The target, a carboxypeptidase regulatory-like domain-containing protein from Blastopirellula, had this sequence: MLLCAAVIVGLGAGCAGRNSNYPELAEVTGAVTVNGKPVENVSIMFDPESGGHASHGLTDAAGKFRLKYTGSTHGAELGPHKVTFIYGDADGPADVLPRKYADQTSSMNAEVTQEGPNEFTFDLKGK

The starting binder, a nanobody, had this one: QVQLVESGGGLVQPGRSLRLSCAASGYVDTGFYAAWYRQAPGKQRELVASITVGDITKYADSVKGRFTISRDNGKNTVYLQMNSLKPEDTAVYYCNVYLGRYWGQGTQVTVSS

The two are predicted to dock like this:
């Protein structure tokens, strides 16, 4: 629950997403591993099953990501999401992601809740 | 509301250049994944170029060395610079973001003498 009471006392710091006409969002973080090993430069898309606006992230050197909704606004819509992955480093090794995820024939799922925590670990197994 | 608006198409002679633009509005961020596809009459829609986070680009073999995809995140806009145009480049060009999730309406490119 974003508490907007502090917002009403003149100058609020919370609920920026609510004040910018976004639907209700929750912060989402997580990690991506391939066969147990962290991977950098993996792009992640959370596509809400409801048909709303997707969120995306990029893994860092520790394989960790934080989702962005739009511009500088972080988070994802509440509810179930289909999760897909793209490796985005042209100078990196070939075949970083297992084929079924690289060719989008498999995906994963995540449920984003208002209560959280929305921390997801995705282990992409296979060749 | 998500809107993708392509522009910059037209009729040009072979060997000339065109620059296509795709301006995104609403909640869509072209900084994640963006692509240009094209569809010639009677043919299937085909990937022309794509750009992912980190500015990693891919091109169809038929356009490598002639076309360049780029973007300006400050304007939330994706571009396709098309040099040395050939009659076989004639098609409707579509902007696509979020891996096929959102598509523009298309802009016609005609290369003909």
């Amino acid at each position: 629950m974003l508490l907007c009471a502090a917002v009403i006392v003149g100058l609020g710091a919370g609920c920026a997403g609510r004040n910018s006409n976004y639907p209700e969002l929750a912060e989402v973080t997580g990690a991506v591993t391939v066969n147990g090993k962290p991977v950098e430069n993996v792009s992640i898309m959370f596509d809400p099953e409801s048909g709303g606006h997707a969120s995306h992230g990029l893994t860092d050197a520790a394989g960790k990501f934080r989702l962005k909704y739009t511009g500088s606004t972080h988070g994802a819509e509440l509810g179930p999401h289909k999760v897909t992955f793209i490796y985005g480093d042209a100078d990196g090794p070939a075949d970083v992601l297992p084929r079924k995820y690289a060719d989008q024939t498999s995906s994963m799922n995540a449920e984003v809740t208002q209560e959280g925590p929305n921390e997801f670990t995705f282990d992409l197994k296979g060749k | 509301q998500v809107q993708l608006v392509e522009s910059g198409g037209g009729l040009v002679q072979p060997g000339r250049s065109l620059r296509l633009s795709c301006a995104a509005s609403g909640y869509v961020d072209t900084g994640f994944y963006a692509a240009w596809y094209r569809q010639a009459p009677g043919k299937q829609r085909e990937l022309v170029a794509s750009i992912t986070v980190g500015d990693i680009t891919k091109y169809a073999d038929s356009v490598k060395g002639r076309f360049t995809i780029s973007r300006d995140n400050g304007k939330n806009t994706v571009y396709l610079q098309m040099n040395s145009l050939k009659p076989e480049d004639t098609a409707v060009y579509y902007c696509n973001v979020y891996l096929g999730r959102y598509w523009g309406q298309g802009t016609q490119v005609t290369v003909s003498s």

The site on the target combined a strand surface, including Met45, Asp47, His56 and Ile86, with loops around Tyr22, His53, Thr70 and Gly88. The nanobody met it with all three binding loops, CDR1, CDR2 and CDR3. Numbering ran sequentially along each chain, without an antibody scheme. Nothing was measured at the bench: every structure and every change in binding came from computation.

## Round 1

We begin with Phe32→Met and Tyr98→Asn, which together weakened the modelled interaction. The binder's Phe32 had rested against the target's Ser43, Ile44, Met45 and His56, and its Tyr98 against Met45 and Ala54. The variant could not be placed reliably, perhaps because both rings covering the target's Met45 were gone.

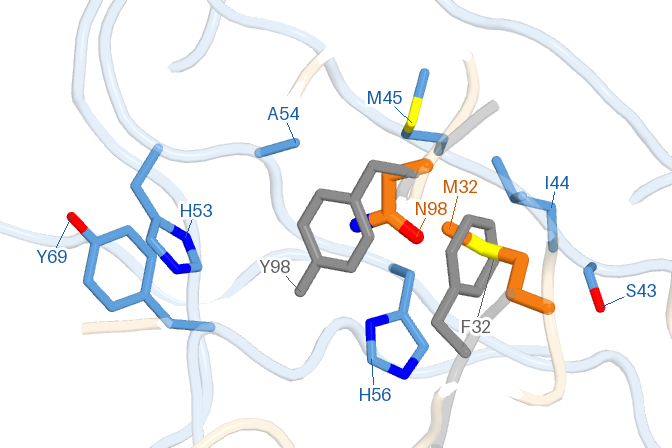
Phe32→Met and Tyr98→Asn near the target's Met45, Ala54 and His56, with old side chains gray, new ones orange and target residues blue. Each close-up shows one of several predicted models, with close polar atoms joined by dashes; the text follows the consensus of the predictions, so the two can differ.

## Round 2

With Tyr98→Trp and Leu99→Phe, the modelled interaction got weaker. These CDR3 positions had touched the target's Met45, Ala54 and Ile86. Larger side chains may have crowded that surface, but no dependable pose emerged to show it.

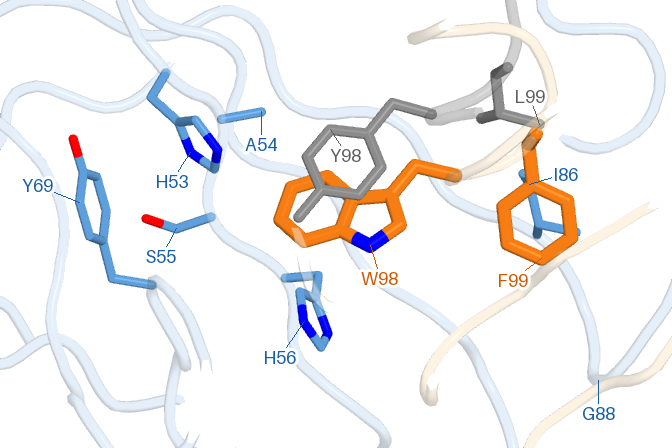
Tyr98→Trp and Leu99→Phe near the target's Ala54, His56 and Ile86.

## Round 3

Tyr27→Phe with Leu99→Tyr gave a weaker modelled interaction. The binder's Tyr27 had hydrogen-bonded to the backbone of the target's Asn21, and phenylalanine lacks the hydroxyl for that. Meanwhile, a ring replaced the leucine beside the target's Ile86. The pose was uncertain, and either substitution could have been responsible.

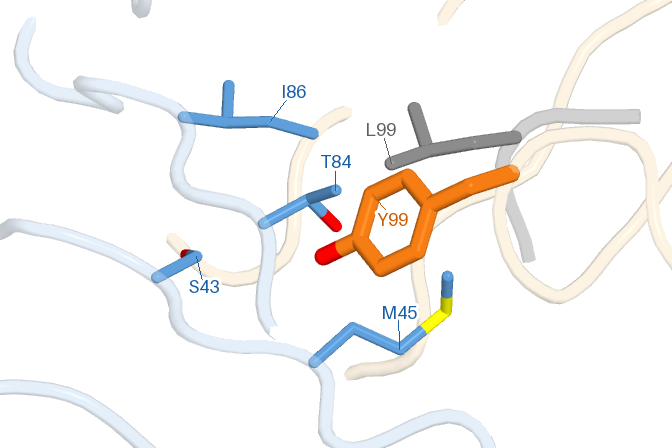
Leu99→Tyr near the target's Met45 and Ile86, with the variant laid onto the parent's pose.

## Round 4

Asp55→Gly left the modelled interaction about the same. Neither residue at this CDR2 position kept a steady contact with the target, and the starting design remained the parent sequence.

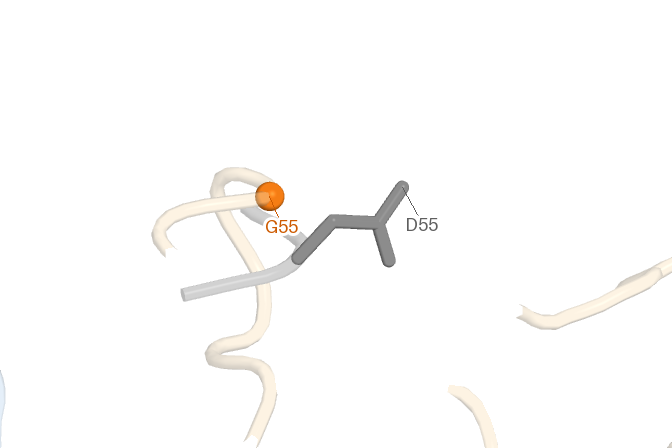
Asp55→Gly, with no target residue close enough to be drawn.

## Round 5

After Tyr98→Arg and Leu99→Gly, the modelled interaction weakened. A charged chain replaced the ring on the target's Met45 and Ala54, and the side chain against its Ile86 vanished. Lost hydrophobic contact was a plausible cause, though the variant had no trustworthy pose.

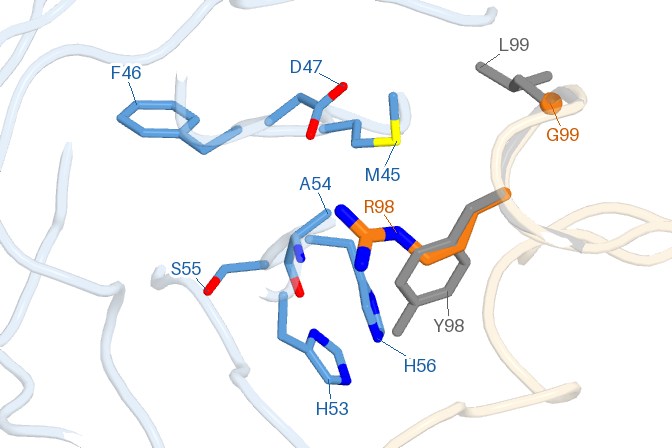
Tyr98→Arg and Leu99→Gly near the target's Met45 and Ala54, with the variant laid onto the parent's pose.

## Round 6

Gly31→Asp made the modelled interaction stronger. Glycine had made no lasting contact, whereas aspartate formed a salt bridge, a pairing of opposite charges, with the target's Lys68. The binder's nearby Asp29 also gained hydrogen bonds to the target's Thr70 and the backbone of Gly71, suggesting that CDR1 had settled more closely. This variant became the parent sequence.

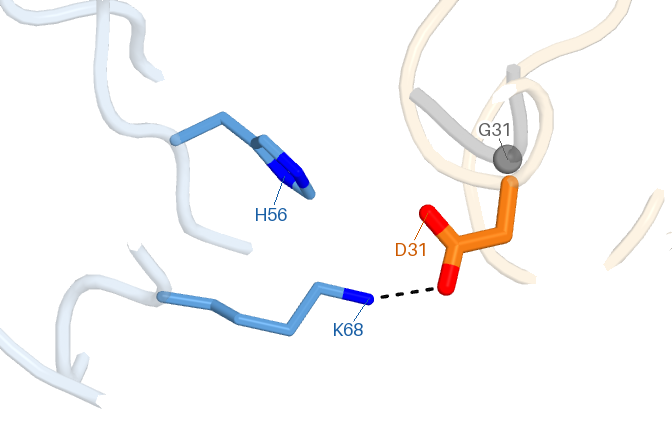
Gly31→Asp beside the target's His56 and Lys68.

## Round 7

Tyr27→Gln and Phe32→Leu left the modelled interaction much weaker. CDR1 gave up one ring against the target's Tyr22 and His53 and another against its Met45 and His56. The replacements offered less flat surface for packing, which may explain why no convincing pose was found.

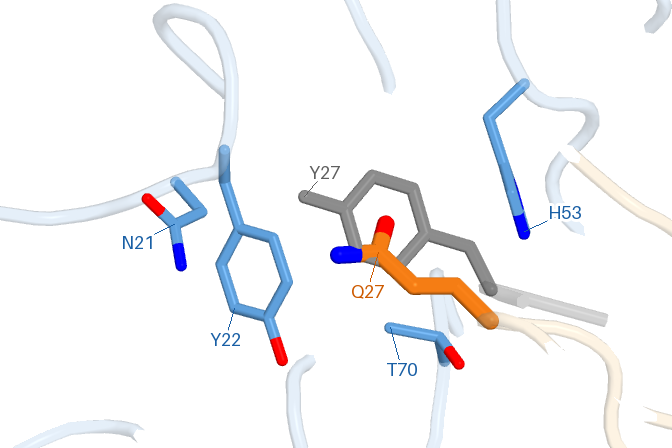
Tyr27→Gln near the target's Asn21, Tyr22, His53 and Thr70.

## Round 8

The modelled interaction got far weaker with Phe32→Gln and Thr57→Trp. The binder's Thr57 had no steady target contact, so suspicion fell on the polar glutamine replacing the ring over the target's Met45. Without a reliable pose, however, the bulky tryptophan could not be ruled out.

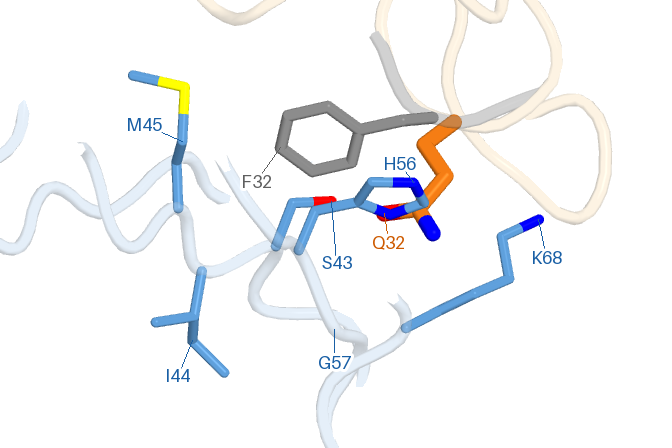
Phe32→Gln near the target's Ser43, Met45 and His56, with the variant laid onto the parent's pose.

## Round 9

With Ile56→Leu and Arg101→Lys, the modelled interaction got much stronger. Leucine touched the same target residues as isoleucine: Gly88, Asp89 and Ala90. Lysine kept arginine's salt bridge to the target's Asp47 and its hydrogen bond to the Gly52 backbone, lost the one to Gly51, and added packing against Asp47, His53 and Ala54.

The binder's Tyr102 also came to rest on the target's His53. The slimmer lysine may have let CDR3 fit more snugly, though the leucine's share was unknown. Both entered the parent sequence.

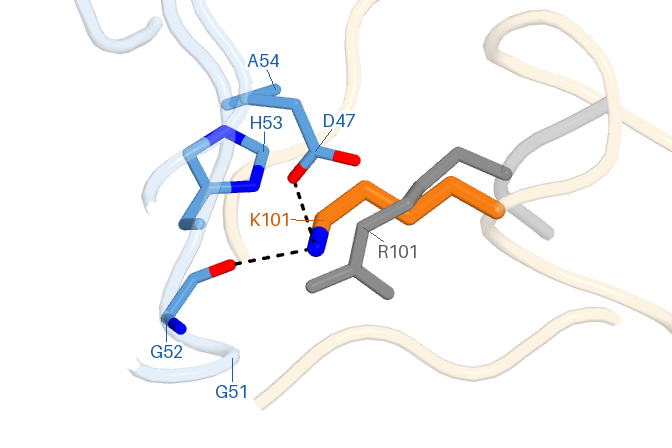
Arg101→Lys among the target's Asp47, Gly52, His53 and Ala54.

## Round 10

Tyr98→Trp, this time alone, greatly weakened the modelled interaction. Tyrosine by now lay against the target's Met45, His53, Ala54 and His56. Tryptophan traded His53 for Ser55 and kept the rest. That modest shift did not fully explain the drop, but the larger ring presumably fitted less well.

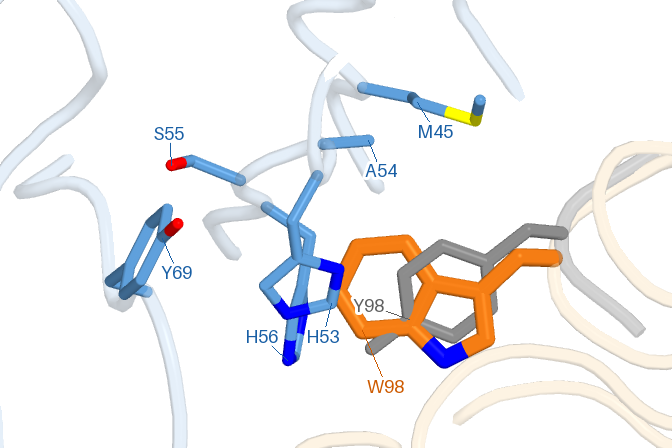
Tyr98→Trp among the target's Met45, His53, Ala54, Ser55 and His56.

## Round 11

Asp29→Glu, Asp55→Gly and Lys58→Asn together strengthened the modelled interaction. Glutamate kept the salt bridge to the target's Lys68 and the hydrogen bond to its Gly71 backbone that aspartate was by then making, and the longer chain also packed on Thr70.

In CDR2, Gly55 only grazed the target's Gly88 and Ala90, position 58 still made no steady contact, and the binder's Thr52 gained a hydrogen bond to the Gly88 backbone. Either loop could have supplied the gain, and all three substitutions joined the parent sequence.

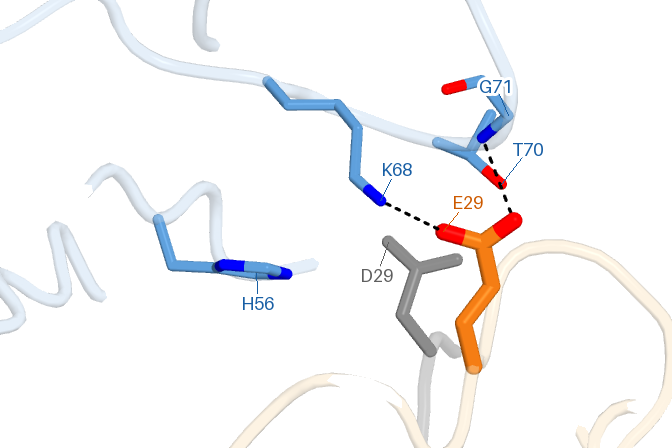
Asp29→Glu near the target's Lys68, Thr70 and Gly71.

## Round 12

Leu56→Arg and Lys101→Arg produced a weaker modelled interaction. Arg56 gave up packing on the target's Ala90 but hydrogen-bonded to the backbone of Asp89, Gly92 and Pro93. Arg101 kept the salt bridge to the target's Asp47 while losing lysine's packing, and the binder's Phe32 lost touch with the target's Ile86. The added hydrogen bonds apparently did not make up for the lost packing.

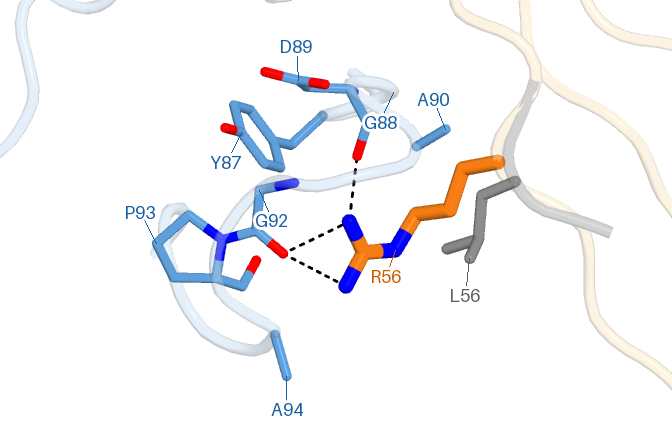
Leu56→Arg beside the target's loop from Tyr87 to Ala94.

## Round 13

With Asp31→Glu and Thr52→Asn, the modelled interaction weakened sharply. Glutamate retained the salt bridge to the target's Lys68 but lost aspartate's hydrogen bond to His56. Asparagine bonded to the backbone of the target's Tyr87 instead of Gly88. Both substitutions preserved the general chemistry, so side-chain reach probably mattered at one or both positions.

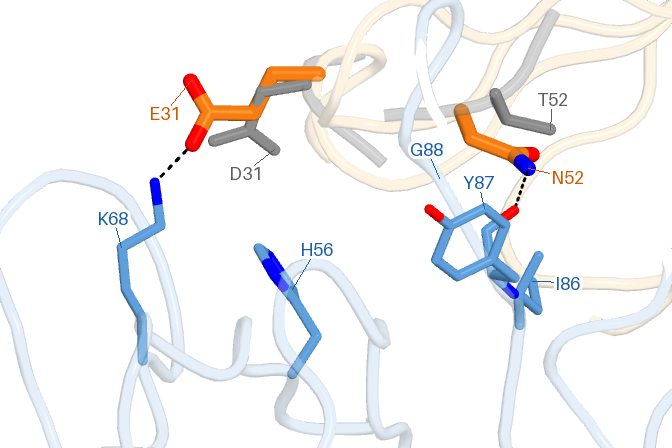
Asp31→Glu and Thr52→Asn near the target's His56, Lys68, Tyr87 and Gly88.

## Round 14

Asp31→Gly and Leu56→Ile, both returns to starting residues, made the modelled interaction far weaker. Glycine surrendered the bonds to the target's His56 and Lys68, a likely cost given round 6. Isoleucine touched more of the target's Gly88 loop than leucine had, yet the binder's Thr52 lost its hydrogen bond there, and Phe32 left the target's Ile86.

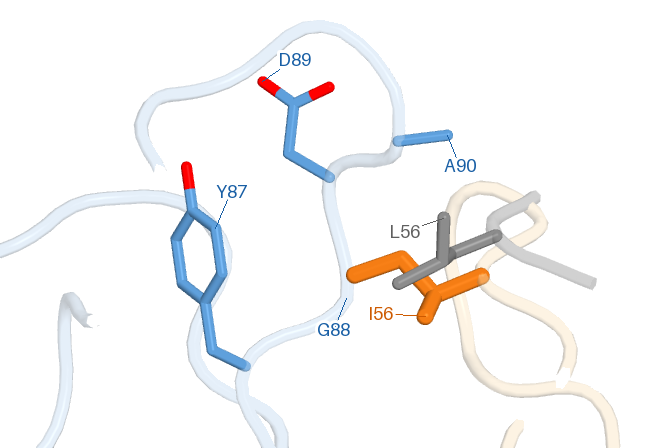
Leu56→Ile against the target's Tyr87, Gly88, Asp89 and Ala90.

## Round 15

A much weaker modelled interaction followed Tyr27→Gln, Tyr33→Trp and Tyr102→Arg. The binder's Tyr27 and Tyr102 had both lain against the target's His53, and its Tyr33 against Ile86. The nanobody now adopted a different pose, with Gln27 and Arg102 making no steady contact and Trp33 just brushing the target's Lys68. No single substitution could be blamed.

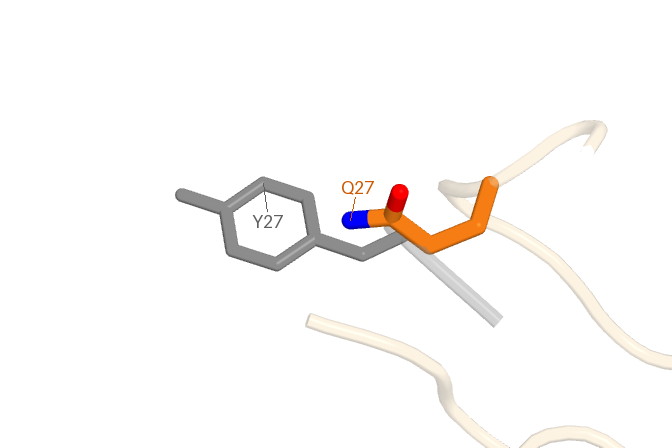
Tyr27→Gln, with the old binder laid onto the new pose and no target residue close enough to be drawn.

## Round 16

Asp31→Glu with Leu99→Tyr weakened the modelled interaction greatly. Aspartate had linked the target's His56 and Lys68, while leucine lay on its Met45 and Ile86. Both replacements were longer and may have fitted poorly, but the pose was too uncertain to tell.

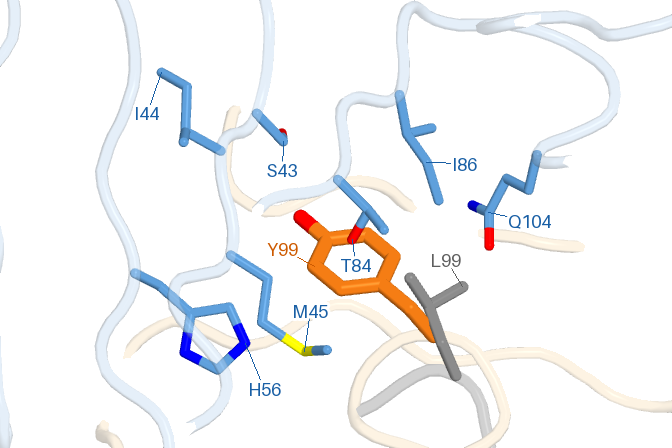
Leu99→Tyr near the target's Met45, Thr84 and Ile86.

## Round 17

Under Tyr98→Ala, the modelled interaction got far weaker. Alanine scarcely reached the target's Met45 and lost His53, Ala54 and His56 altogether, although the binder's Phe32 picked up the target's Ile44. Together with round 10, this suggested a space well matched to tyrosine, with alanine too small and tryptophan too large.

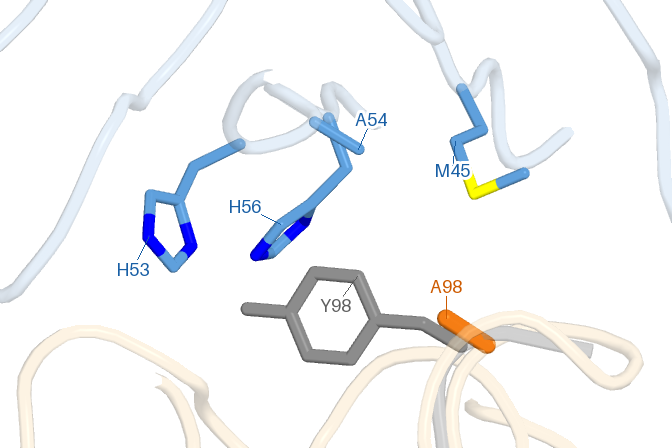
Tyr98→Ala facing the target's Met45, His53, Ala54 and His56.

## Round 18

Tyr27→Thr made the modelled interaction weaker. Threonine still packed on the target's Tyr22, His53 and Thr70, kept the hydrogen bonds from its own backbone, and added one to His53. But the bond to the target's Asn21 disappeared, as did the binder's Tyr102 packing on His53. Tyrosine's long reach and broad ring seemed to serve this corner better.

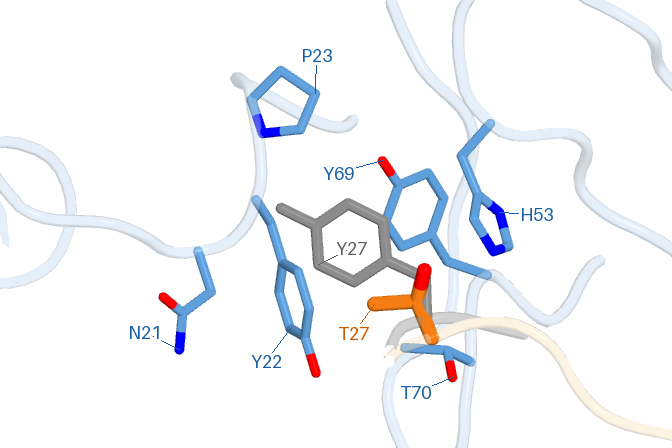
Tyr27→Thr near the target's Asn21, Tyr22, His53 and Thr70.

## Round 19

Gly54→Asp left the modelled interaction far weaker. The binder's Gly54 had made a backbone-to-backbone hydrogen bond with the target's Ala90. Aspartate may have strained the CDR2 turn or brought negative charge too near the target's Asp89, but there was no reliable pose to distinguish these ideas.

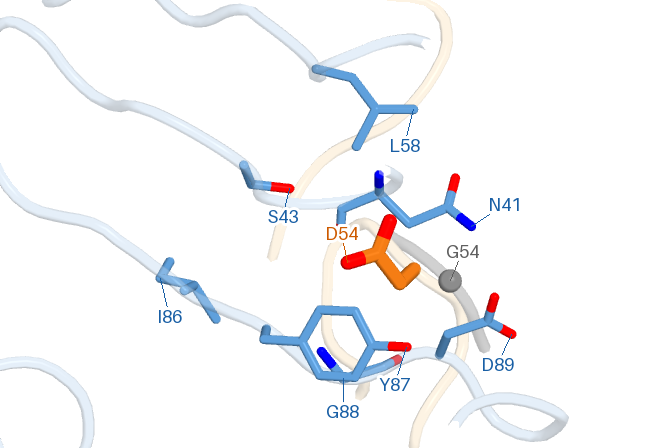
Gly54→Asp near the target's Tyr87, Gly88 and Asp89, with the variant laid onto the parent's pose.

## What the target wanted

The best design came from round 11 and carried Asp29→Glu, Gly31→Asp, Asp55→Gly, Ile56→Leu, Lys58→Asn and Arg101→Lys. Its modelled interaction was far stronger than at the start, and its interface was predicted with confidence.

Its sequence was: QVQLVESGGGLVQPGRSLRLSCAASGYVETDFYAAWYRQAPGKQRELVASITVGGLTNYADSVKGRFTISRDNGKNTVYLQMNSLKPEDTAVYYCNVYLGKYWGQGTQVTVSS

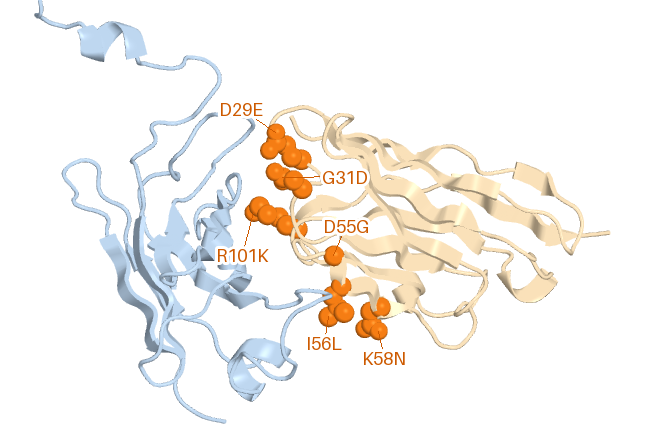
The final complex, with the target pale blue, the binder pale orange and the side chains that differ from the start as orange spheres.

At the centre, the predictions favored close-fitting hydrophobic side chains over the target's Met45 and Ile86: tyrosine at binder position 98, supported by Phe32, Tyr33 and Leu99, which were only changed alongside other positions. The binder's Tyr27 and Tyr102 flanked the target's His53.

Around that core, the predictions favored complementary charges: Asp31 and Glu29 facing the target's Lys68, and Lys101 facing its Asp47. Along the target's Gly88 to Ala90 loop, they favored Thr52 and Gly54 for hydrogen bonds to the backbone, and Leu56 for packing.

They argued against enlarging or stripping the ring at binder position 98, shortening Tyr27, or putting aspartate at 54. Designs that removed the ring at 32, lengthened Asp31, put a ring at 99 or brought arginine to 56 and 101 also fared worse, though always through combined substitutions. On this target, the predictions rewarded side chains of the right size as well as the right chemistry.